# Nanobody replacements at the surface of ribosomal silencing factor RsfS

The target was RsfS from Desulfomonile tiedjei, possibly a single domain of it: MAPEKTSKEKAEVFLRSALFKKAVDPVLIRLEKLTSLTDYFLIVSAGSGKQVKAIAEAIMQEAHDLGIPRLSAEGVQQGSWALLDYGDVIVHVFQKAVREFYDLEGLWAEAPREEFSRDLKEEIEAGANSPEEEDDWD

The starting binder was a nanobody (VHH) of 116 residues: QVQLVESGGGLVRTGGSLRLSCAASGSSSSIYGFKWYRQAPGLQREWIATIISYSLPLYASSVEGRFTGSRENEETVYLYLNNLEPEDTAVYYCEVLDTSTDESYWGQGTQVTVSS

This is the structural model for those sequences.
């Protein structure tokens, strides 16, 4: 029997797919002991609705290939805010202005933010150093 | 330009209910979602609910279970205030995001007063 992924490991798999599609500003919020809704929110930003859709579809394809079941997917085609519910991890892919408007991070300001693994931290930092080409996503 | 009108406020007794409405109008139809806030005299404005058409509504812990938001259509949202307490006395505001401009807009507010 293959080892089961932890909820954090699932979130990092999802983040790798998102970063491949140039998602930015990832945040991982740990909710495990604060609510029964889920264990983690993974939140990322995109520069356009087309990019939101591309990121969400990349995550869904990777999860499918790994046998990670999805409970629901909402907002993918509209591209303002895609919500991918995997049970113990909920992924939020936002356009930047929508992320600020909805402000999930403010709602959960007291919840701990999780550190990403070292290689992901380095990949996140590399993407932040070249934001203009990511903002031109069409 | 988007214009917002809140309505439905009034005076109610403790334990009562009200339905607030927020109606958006103007030159843009790219309204993403609605947020509700309230501000009691001398206090900072408090977020209380976020309502969008295709996703779970969110509520502040102070009102969860008592307030329910629903979206009538793309331009109108309701906030049902149940089991009201004197601490719910405030001016209630709504805010919308127009995704065509990435700008948000506010209404002028509607007064809710809860008496013992």
């Amino acid at each position: 029997m293959a080892p089961e992924k932890t909820s954090k490991e699932k979130a990092e798999v999802f983040l790798r797919s998102a970063l491949f599609k140039k998602a930015v500003d990832p945040v991982l919020i740990r909710l495990e002991k604060l609510t029964s809704l889920t264990d983690y929110f993974l939140i990322v930003s995109a520069g356009s609705g087309k990019q939101v859709k591309a990121i969400a579809e990349a995550i869904m394809q990777e999860a499918h290939d790994l046998g990670i079941p999805r409970l629901s997917a909402e907002g993918v085609q509209q591209g303002s805010w895609a919500l991918l519910d995997y049970g113990d991890v909920i992924v939020h892919v936002f356009q930047k202005a929508v992320r600020e408007f909805y402000d999930l991070e403010g709602l959960w300001a007291e919840a701990p933010r999780e550190e990403f693994s070292r290689d992901l931290k380095e990949e996140i930092e590399a993407g932040a150093n070249s934001p203009e080409e990511e903002d031109d996503w069409d | 330009q988007v214009q917002l009108v809140e309505s439905g406020g009034g005076l109610v007794r403790t334990g009562g209910s009200l339905r607030l409405s927020c109606a958006a109008s103007g030159s843009s139809s790219s309204i993403y979602g609605f947020k509700w806030y309230r501000q009691a005299p001398g206090l900072q404005r408090e977020w209380i609910a976020t309502i969008i058409s295709y996703s779970l509504p969110l509520y502040a812990s102070s009102v969860e279970g008592r307030f329910t938001g629903s979206r009538e259509n793309e331009e109108t949202v309701y906030l049902y205030l149940n089991n009201l307490e004197p601490e719910d006395t405030a001016v209630y505001y709504c805010e919308v995001l127009d995704t065509s401009t990435d700008e948000s807009y506010w209404g002028q507010g509607t007064q809710v007063t809860v008496s013992s």

The site on the target combined helix residues (A97, V98, F101, Y102, L104, L107), strand residues (F41, E74, W81, L83, I90, H92) and loop residues (L37, Q78, S80, W108). Both chains were numbered sequentially, without an antibody numbering scheme. All structures and effects reported here came from prediction rather than measurement, and real binding may differ.

In the starting model, the binder's K35, E95 and L97 gathered around the target's F101, and K35 also hydrogen-bonded to its backbone. In CDR2, the binder's T50 lay against the target's Y102, while I52 and Y54 met the target's W81. The binder's W47 and L58 covered the target's L107 and L104, respectively. Each step applied one or more replacements to the binder and was compared with the current lead, initially the starting design.

## Around the target's W81 and F101

The first step, I52Y in CDR2, made predicted binding weaker. The isoleucine had rested on the indole ring of the target's W81. The variant could not be placed reliably on the target, so its contacts were unknown, but a long, rigid tyrosine may have been too bulky for a space that suited an aliphatic side chain.

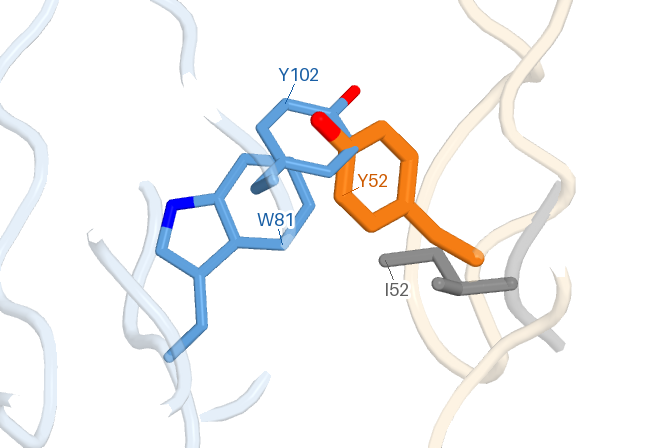
I52Y near the target's W81 and Y102, overlaid on the earlier pose, with the old side chain in gray, the new one in orange and target residues in blue. Here and below, any dashes link polar atoms that lie close in one sampled model; some don't hold up in repeat predictions, and the text doesn't count them.

With K35W, Y54F, E95I and L97K together, the modelled interaction got weaker. The binder's Y54 had touched the target's E74, G75 and W81, hydrogen-bonding to the W81 backbone, and the other three residues had all contacted the target's F101. No dependable pose emerged. Removing the hydrogen-bonding amine at position 35 and putting a charge in place of the nonpolar L97 were both plausible costs, though neither was isolated.

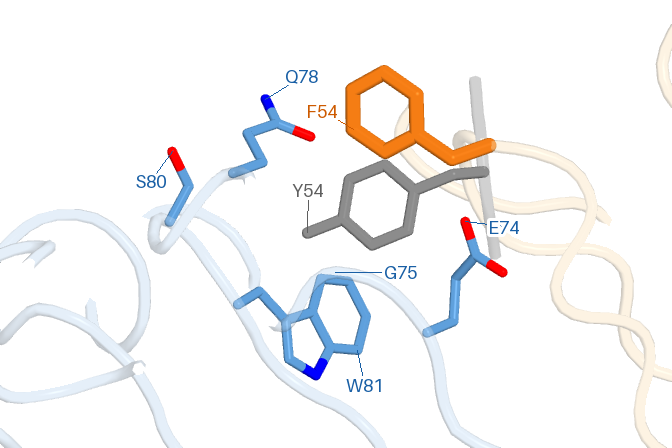
Y54F beside the target's E74, G75, Q78, S80 and W81.

The combination of I52T, Y59F, L97T and T99Y was computed to be unfavorable. The binder's I52 had leaned on the target's W81, and its L97 on V98 and F101, whereas Y59 had no stable contact and T99 only grazed V98. The new pose was uncertain. Smaller, more polar threonines at positions 52 and 97 may have covered the hydrophobic surface less well, and the separate effect of T99Y could not be judged.

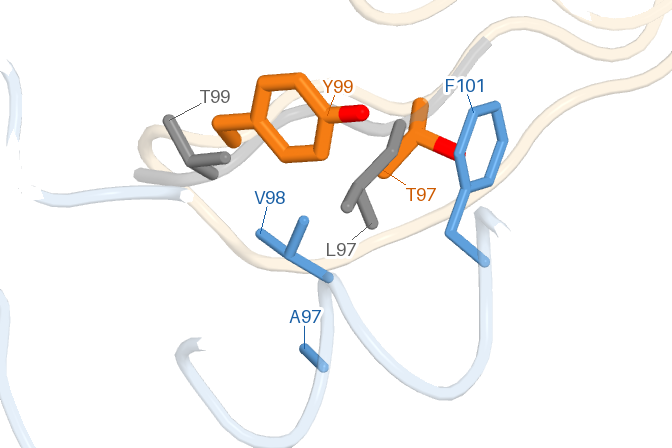
T99Y and L97T, overlaid on the earlier pose, near the target's A97, V98 and F101.

L56M in CDR2 left predicted binding about the same, and the starting design was retained. The leucine had made no lasting contact with the target, and the methionine variant had no well-defined pose. Exchanging one flexible nonpolar side chain for another apparently offered little here.

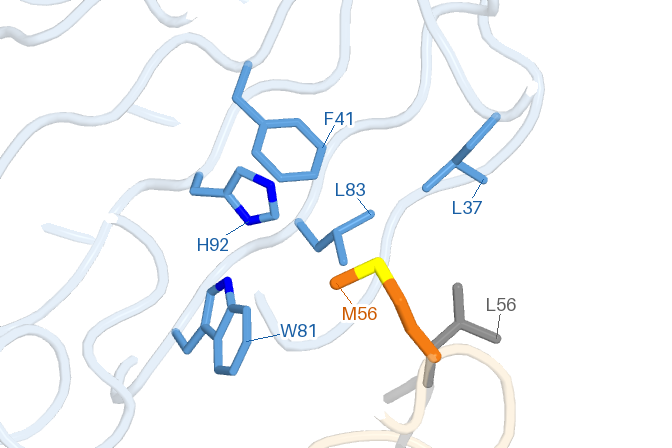
L56M with the target's L37, F41, W81, L83 and H92.

Predicted binding was weaker after F34L, K35L, I52L and V96F. The binder's F34 and V96 had made little or no contact with the target, while K35 had engaged its F101 and I52 its W81. A leucine at position 35 could not supply the lysine's side-chain hydrogen bond. That loss may have mattered, but with an unresolved pose and four simultaneous replacements the cause stayed open.

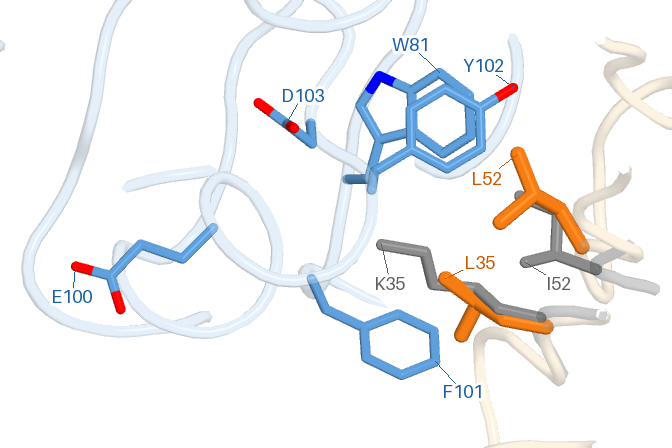
K35L and I52L, overlaid on the earlier pose, near the target's W81, F101 and Y102.

The next step joined Y32G, S55R, V96A and L97V, and the modelled interaction weakened. The binder's Y32 had lain against the target's S80, and its L97 against V98 and F101. The binder's S55 and V96 had been at most marginally involved. The model gave no trustworthy placement, although deleting the tyrosine side chain and shortening the leucine would be expected to reduce packing.

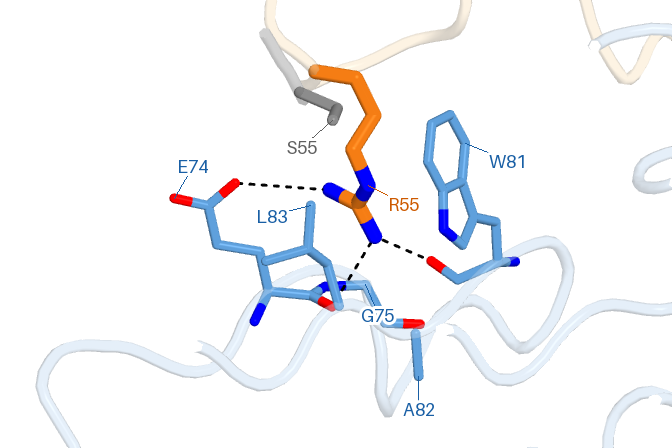
S55R near the target's E74, G75, W81, A82 and L83.

K35R, I52V, L97F and D102P were together computed to be unfavorable, so the starting design remained the current lead. All four original residues had touched the target, at F101, W81, V98 with F101, and A97, respectively. The first three replacements kept the charge or hydrophobicity but altered the shape, and proline restricted the CDR3 backbone. Without a reliable pose, these possible costs could not be separated.

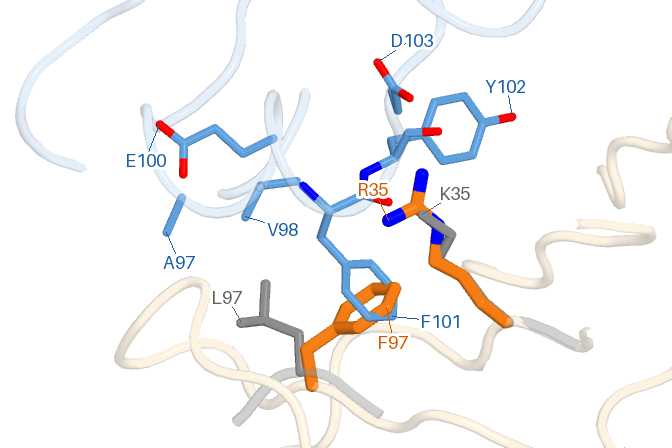
K35R and L97F, overlaid on the earlier pose, near the target's A97, V98, F101 and Y102.

## The CDR2 and CDR3 loops

I31D, L56F, T99Y and E103K made predicted binding stronger, and all four were carried into the current lead. Where the binder's L56 had made no stable contact, F56 lay against the target's L37, F41, L83, I90 and H92, a largely hydrophobic patch suited to a broad aromatic ring. The binder's Y99 went beyond the threonine's faint contact, packing against the target's S80, V98 and Y102 and hydrogen-bonding to Y102.

The other new binder residues did less that was visible: D31 brushed the target's Q78, and K103, like the glutamate before it, had no persistent partner. Elsewhere, the binder's S53 and S55 gained hydrogen bonds to the target's E74, while Y32 left the target's S80 and Y54 stopped packing on E74 and G75. The two new rings were the likeliest contributors, but this step isolated neither.

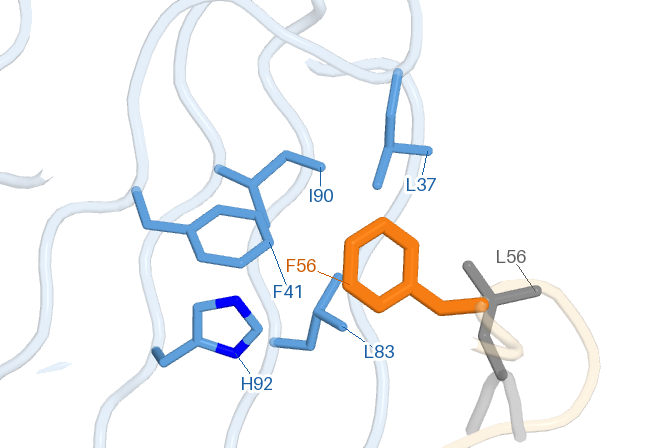
L56F with the target's L37, F41, L83, I90 and H92.

After D102G in CDR3, the modelled interaction got stronger, and the glycine was kept. The aspartate had packed against the target's A97, which the glycine hardly reached. However, the binder's Y99 gained both packing and a hydrogen bond with the target's W81. The benefit therefore seemed indirect, perhaps because a more flexible loop let the tyrosine settle into place.

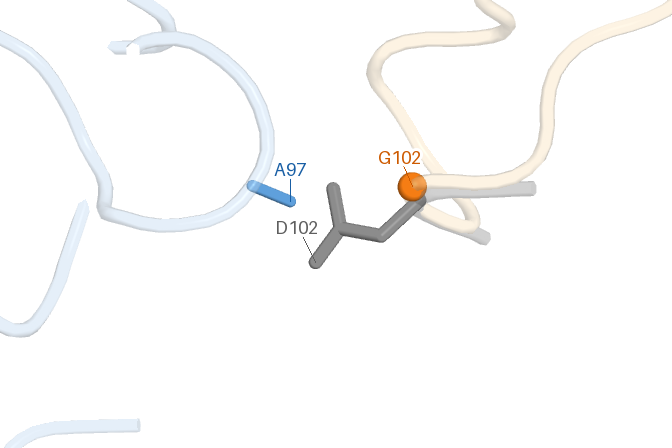
D102G beside the target's A97.

Predicted binding became much stronger with Y54Q and P57M in CDR2, and this variant became the current lead. The binder's Y54 had by then been holding a backbone hydrogen bond to the target's E74, whereas Q54 had no stable contact, and neither did proline or methionine at position 57. The binder's F56 moved off the target's L37 and firmed up against F41 and H92. Removing the proline may have freed the loop to seat this ring, but the contacts did not fully explain so large a gain.

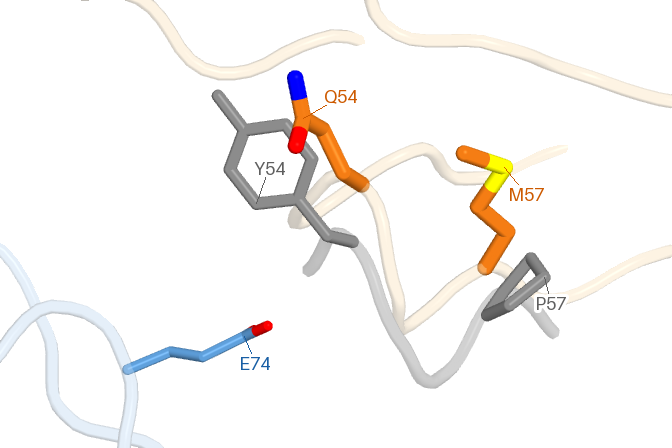
Y54Q and P57M near the target's E74.

## The target's strands and the adjoining helix

F56L with Y99T was computed to be highly unfavorable. The binder's F56 had covered the target's F41, L83 and H92, while the leucine met only L37 and L83. The binder's T99 still touched the target's S80 and V98 but lacked the tyrosine's packing on W81 and its hydrogen bonds to W81 and Y102. The binder's I52 also lost the target's Y102, and its S53 lost W81. A new hydrogen bond from the binder's D31 to the target's S80 evidently did not compensate. The result supported the two aromatic residues as a pair, without dividing the credit.

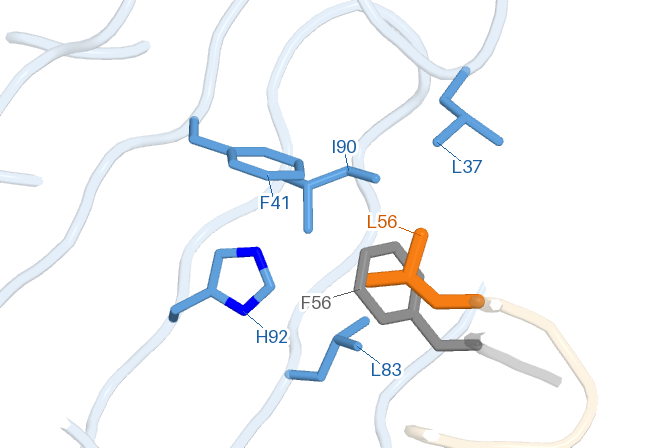
F56L with the target's L37, F41, L83, I90 and H92.

The modelled interaction got much weaker with T50N and S53E in CDR2. The asparagine packed on the target's Y102, as the threonine had. The binder's S53, however, had hydrogen-bonded to the target's E74 and touched W81, and the glutamate instead put a negative charge against E74. The binder's Y99 also lost its hold on the target's W81. Backbone hydrogen bonds appeared from the binder's F34 and I51 to the target's Y102, and from Q54 to E74, but charge repulsion probably outweighed them.

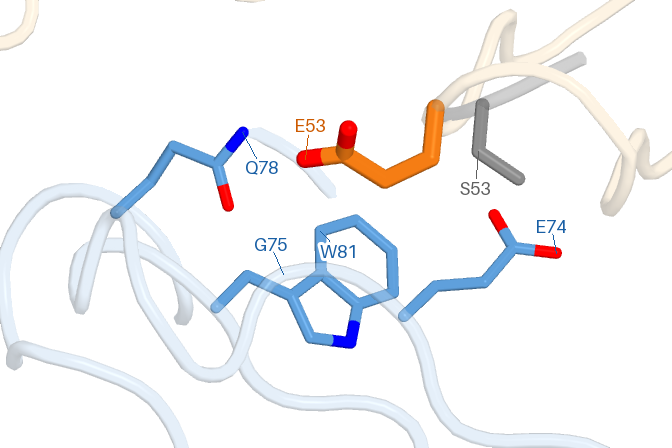
S53E near the target's E74, G75, Q78 and W81.

I52V, S55Q, E95S and L97F made predicted binding much weaker. The binder's V52 kept the target's W81 but lost Y102, Q55 gave up the serine's hydrogen bond to the target's E74, and S95 scarcely reached the target's F101, which the glutamate had packed against. The larger F97 added the target's A97 and Y102 to the leucine's contacts, yet the whole pose shifted and the binder's S53 and Y99 both came away from the target's W81. Gains elsewhere, such as the binder's F56 meeting the target's L37, apparently did not repay the disturbed fit.

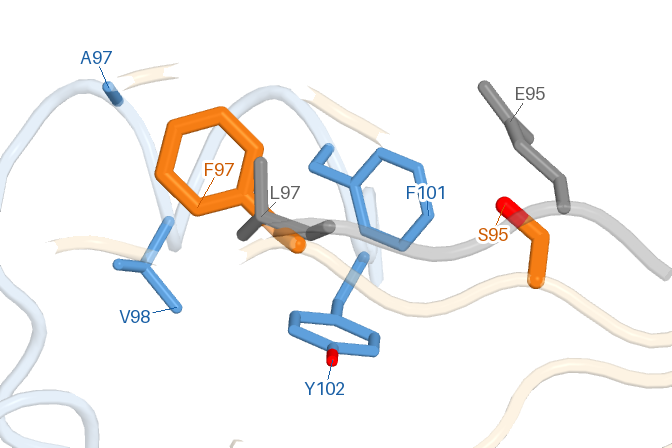
L97F and E95S with the target's A97, V98, F101 and Y102.

## Binder positions near the target's Q78, W81 and L83

On its own, D31T in CDR1 weakened predicted binding. The aspartate had only skimmed the target's Q78, and the threonine had no stable contact. The binder's Y99 gained packing on the target's Y102 but lost its packing and hydrogen bond with W81. The aspartate may thus have helped position the neighbouring loops, since its direct contact explained little.

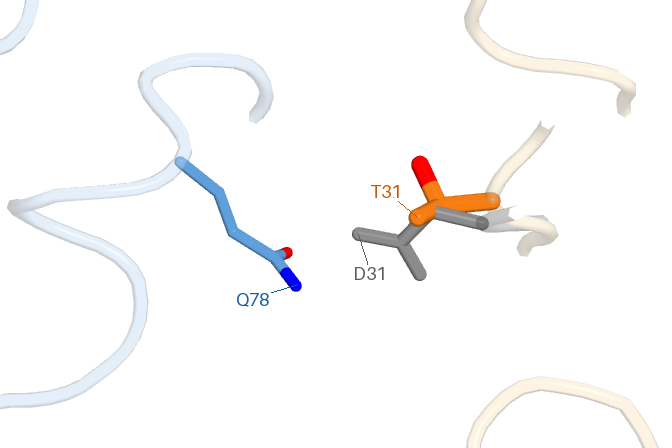
D31T near the target's Q78.

Pairing D31I with F56L was computed to be very unfavorable. This restored two starting residues, removing the binder's light touch on the target's Q78 and the ring that had covered its F41, L83 and H92. The variant could not be positioned with confidence. The outcome agreed with the earlier losses involving each position, though their shares remained unknown.

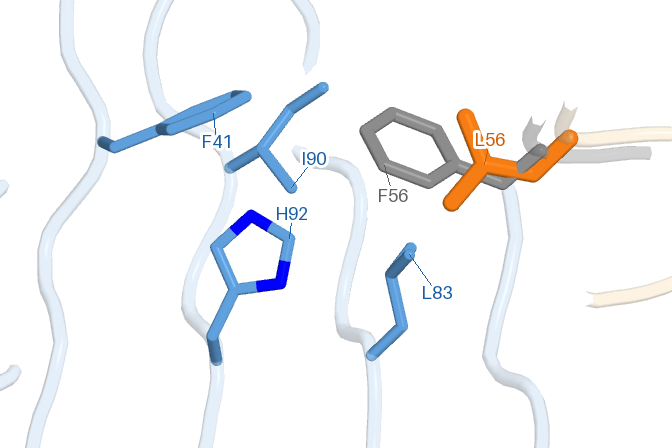
F56L with the target's F41, L83, I90 and H92.

With I52L in CDR2, the modelled interaction was essentially unchanged, and the current lead kept its isoleucine. The leucine packed against the same target residues, W81 and Y102, and the binder's Y99 added some packing on Y102. The position seemed to accept either aliphatic side chain of this size.

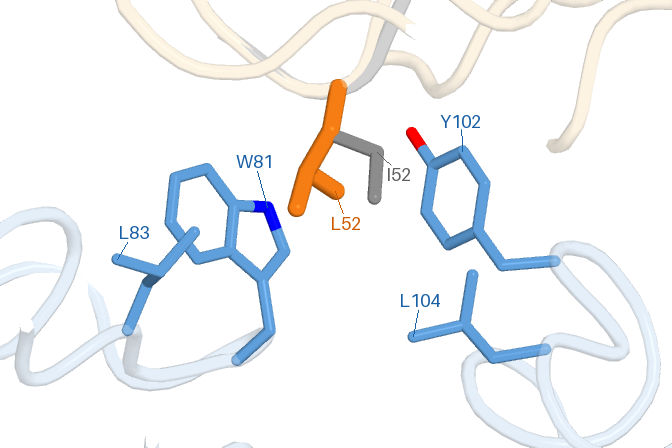
I52L with the target's W81, L83, Y102 and L104.

## The interface as a whole

The best design overall came from the tenth step and carried I31D, Y54Q, L56F, P57M, T99Y, D102G and E103K. Its predicted binding was much stronger than that of the starting nanobody, and its interface was modelled with confidence.

Its sequence was: QVQLVESGGGLVRTGGSLRLSCAASGSSSSDYGFKWYRQAPGLQREWIATIISQSFMLYASSVEGRFTGSRENEETVYLYLNNLEPEDTAVYYCEVLDYSTGKSYWGQGTQVTVSS

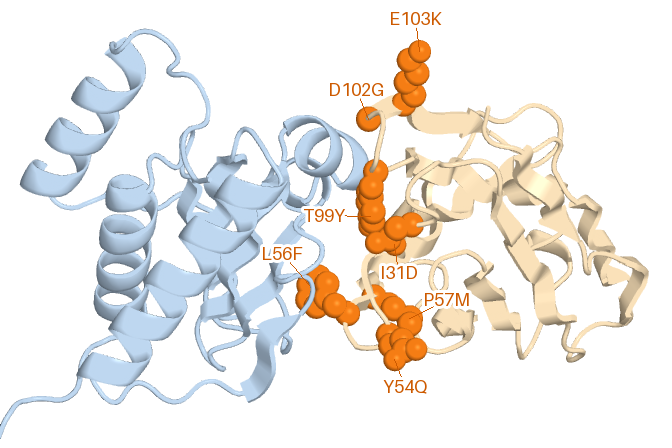
The final complex, with the target in pale blue, the binder in pale orange and the side chains that differ from the start as orange spheres.

Against this target, the predictions favored two aromatic anchors on the binder: phenylalanine at position 56, over the target's F41, L83 and H92, and tyrosine at position 99, packing among the target's S80, W81 and V98 and hydrogen-bonding to W81 and Y102. They also favored small hydroxyl-bearing residues at positions 53 and 55, facing the target's E74, and isoleucine or leucine at position 52, against its W81 and Y102. The binder's K35, E95, L97 and S104 surrounded the target's F101, while its W47, T50 and L58 met the target's L107, Y102 and W108, respectively. With little direct contact, the model preferred D31, G102 and the Q54 and M57 pair in the binder, possibly for their effects on loop placement.

The predictions disfavored tyrosine at binder position 52 and threonine at position 31. From combined replacements, and so with less certainty, they also argued against shrinking the aromatic anchors, placing an acidic side chain beside the target's E74, or changing the binder's K35, E95 and L97 around the target's F101.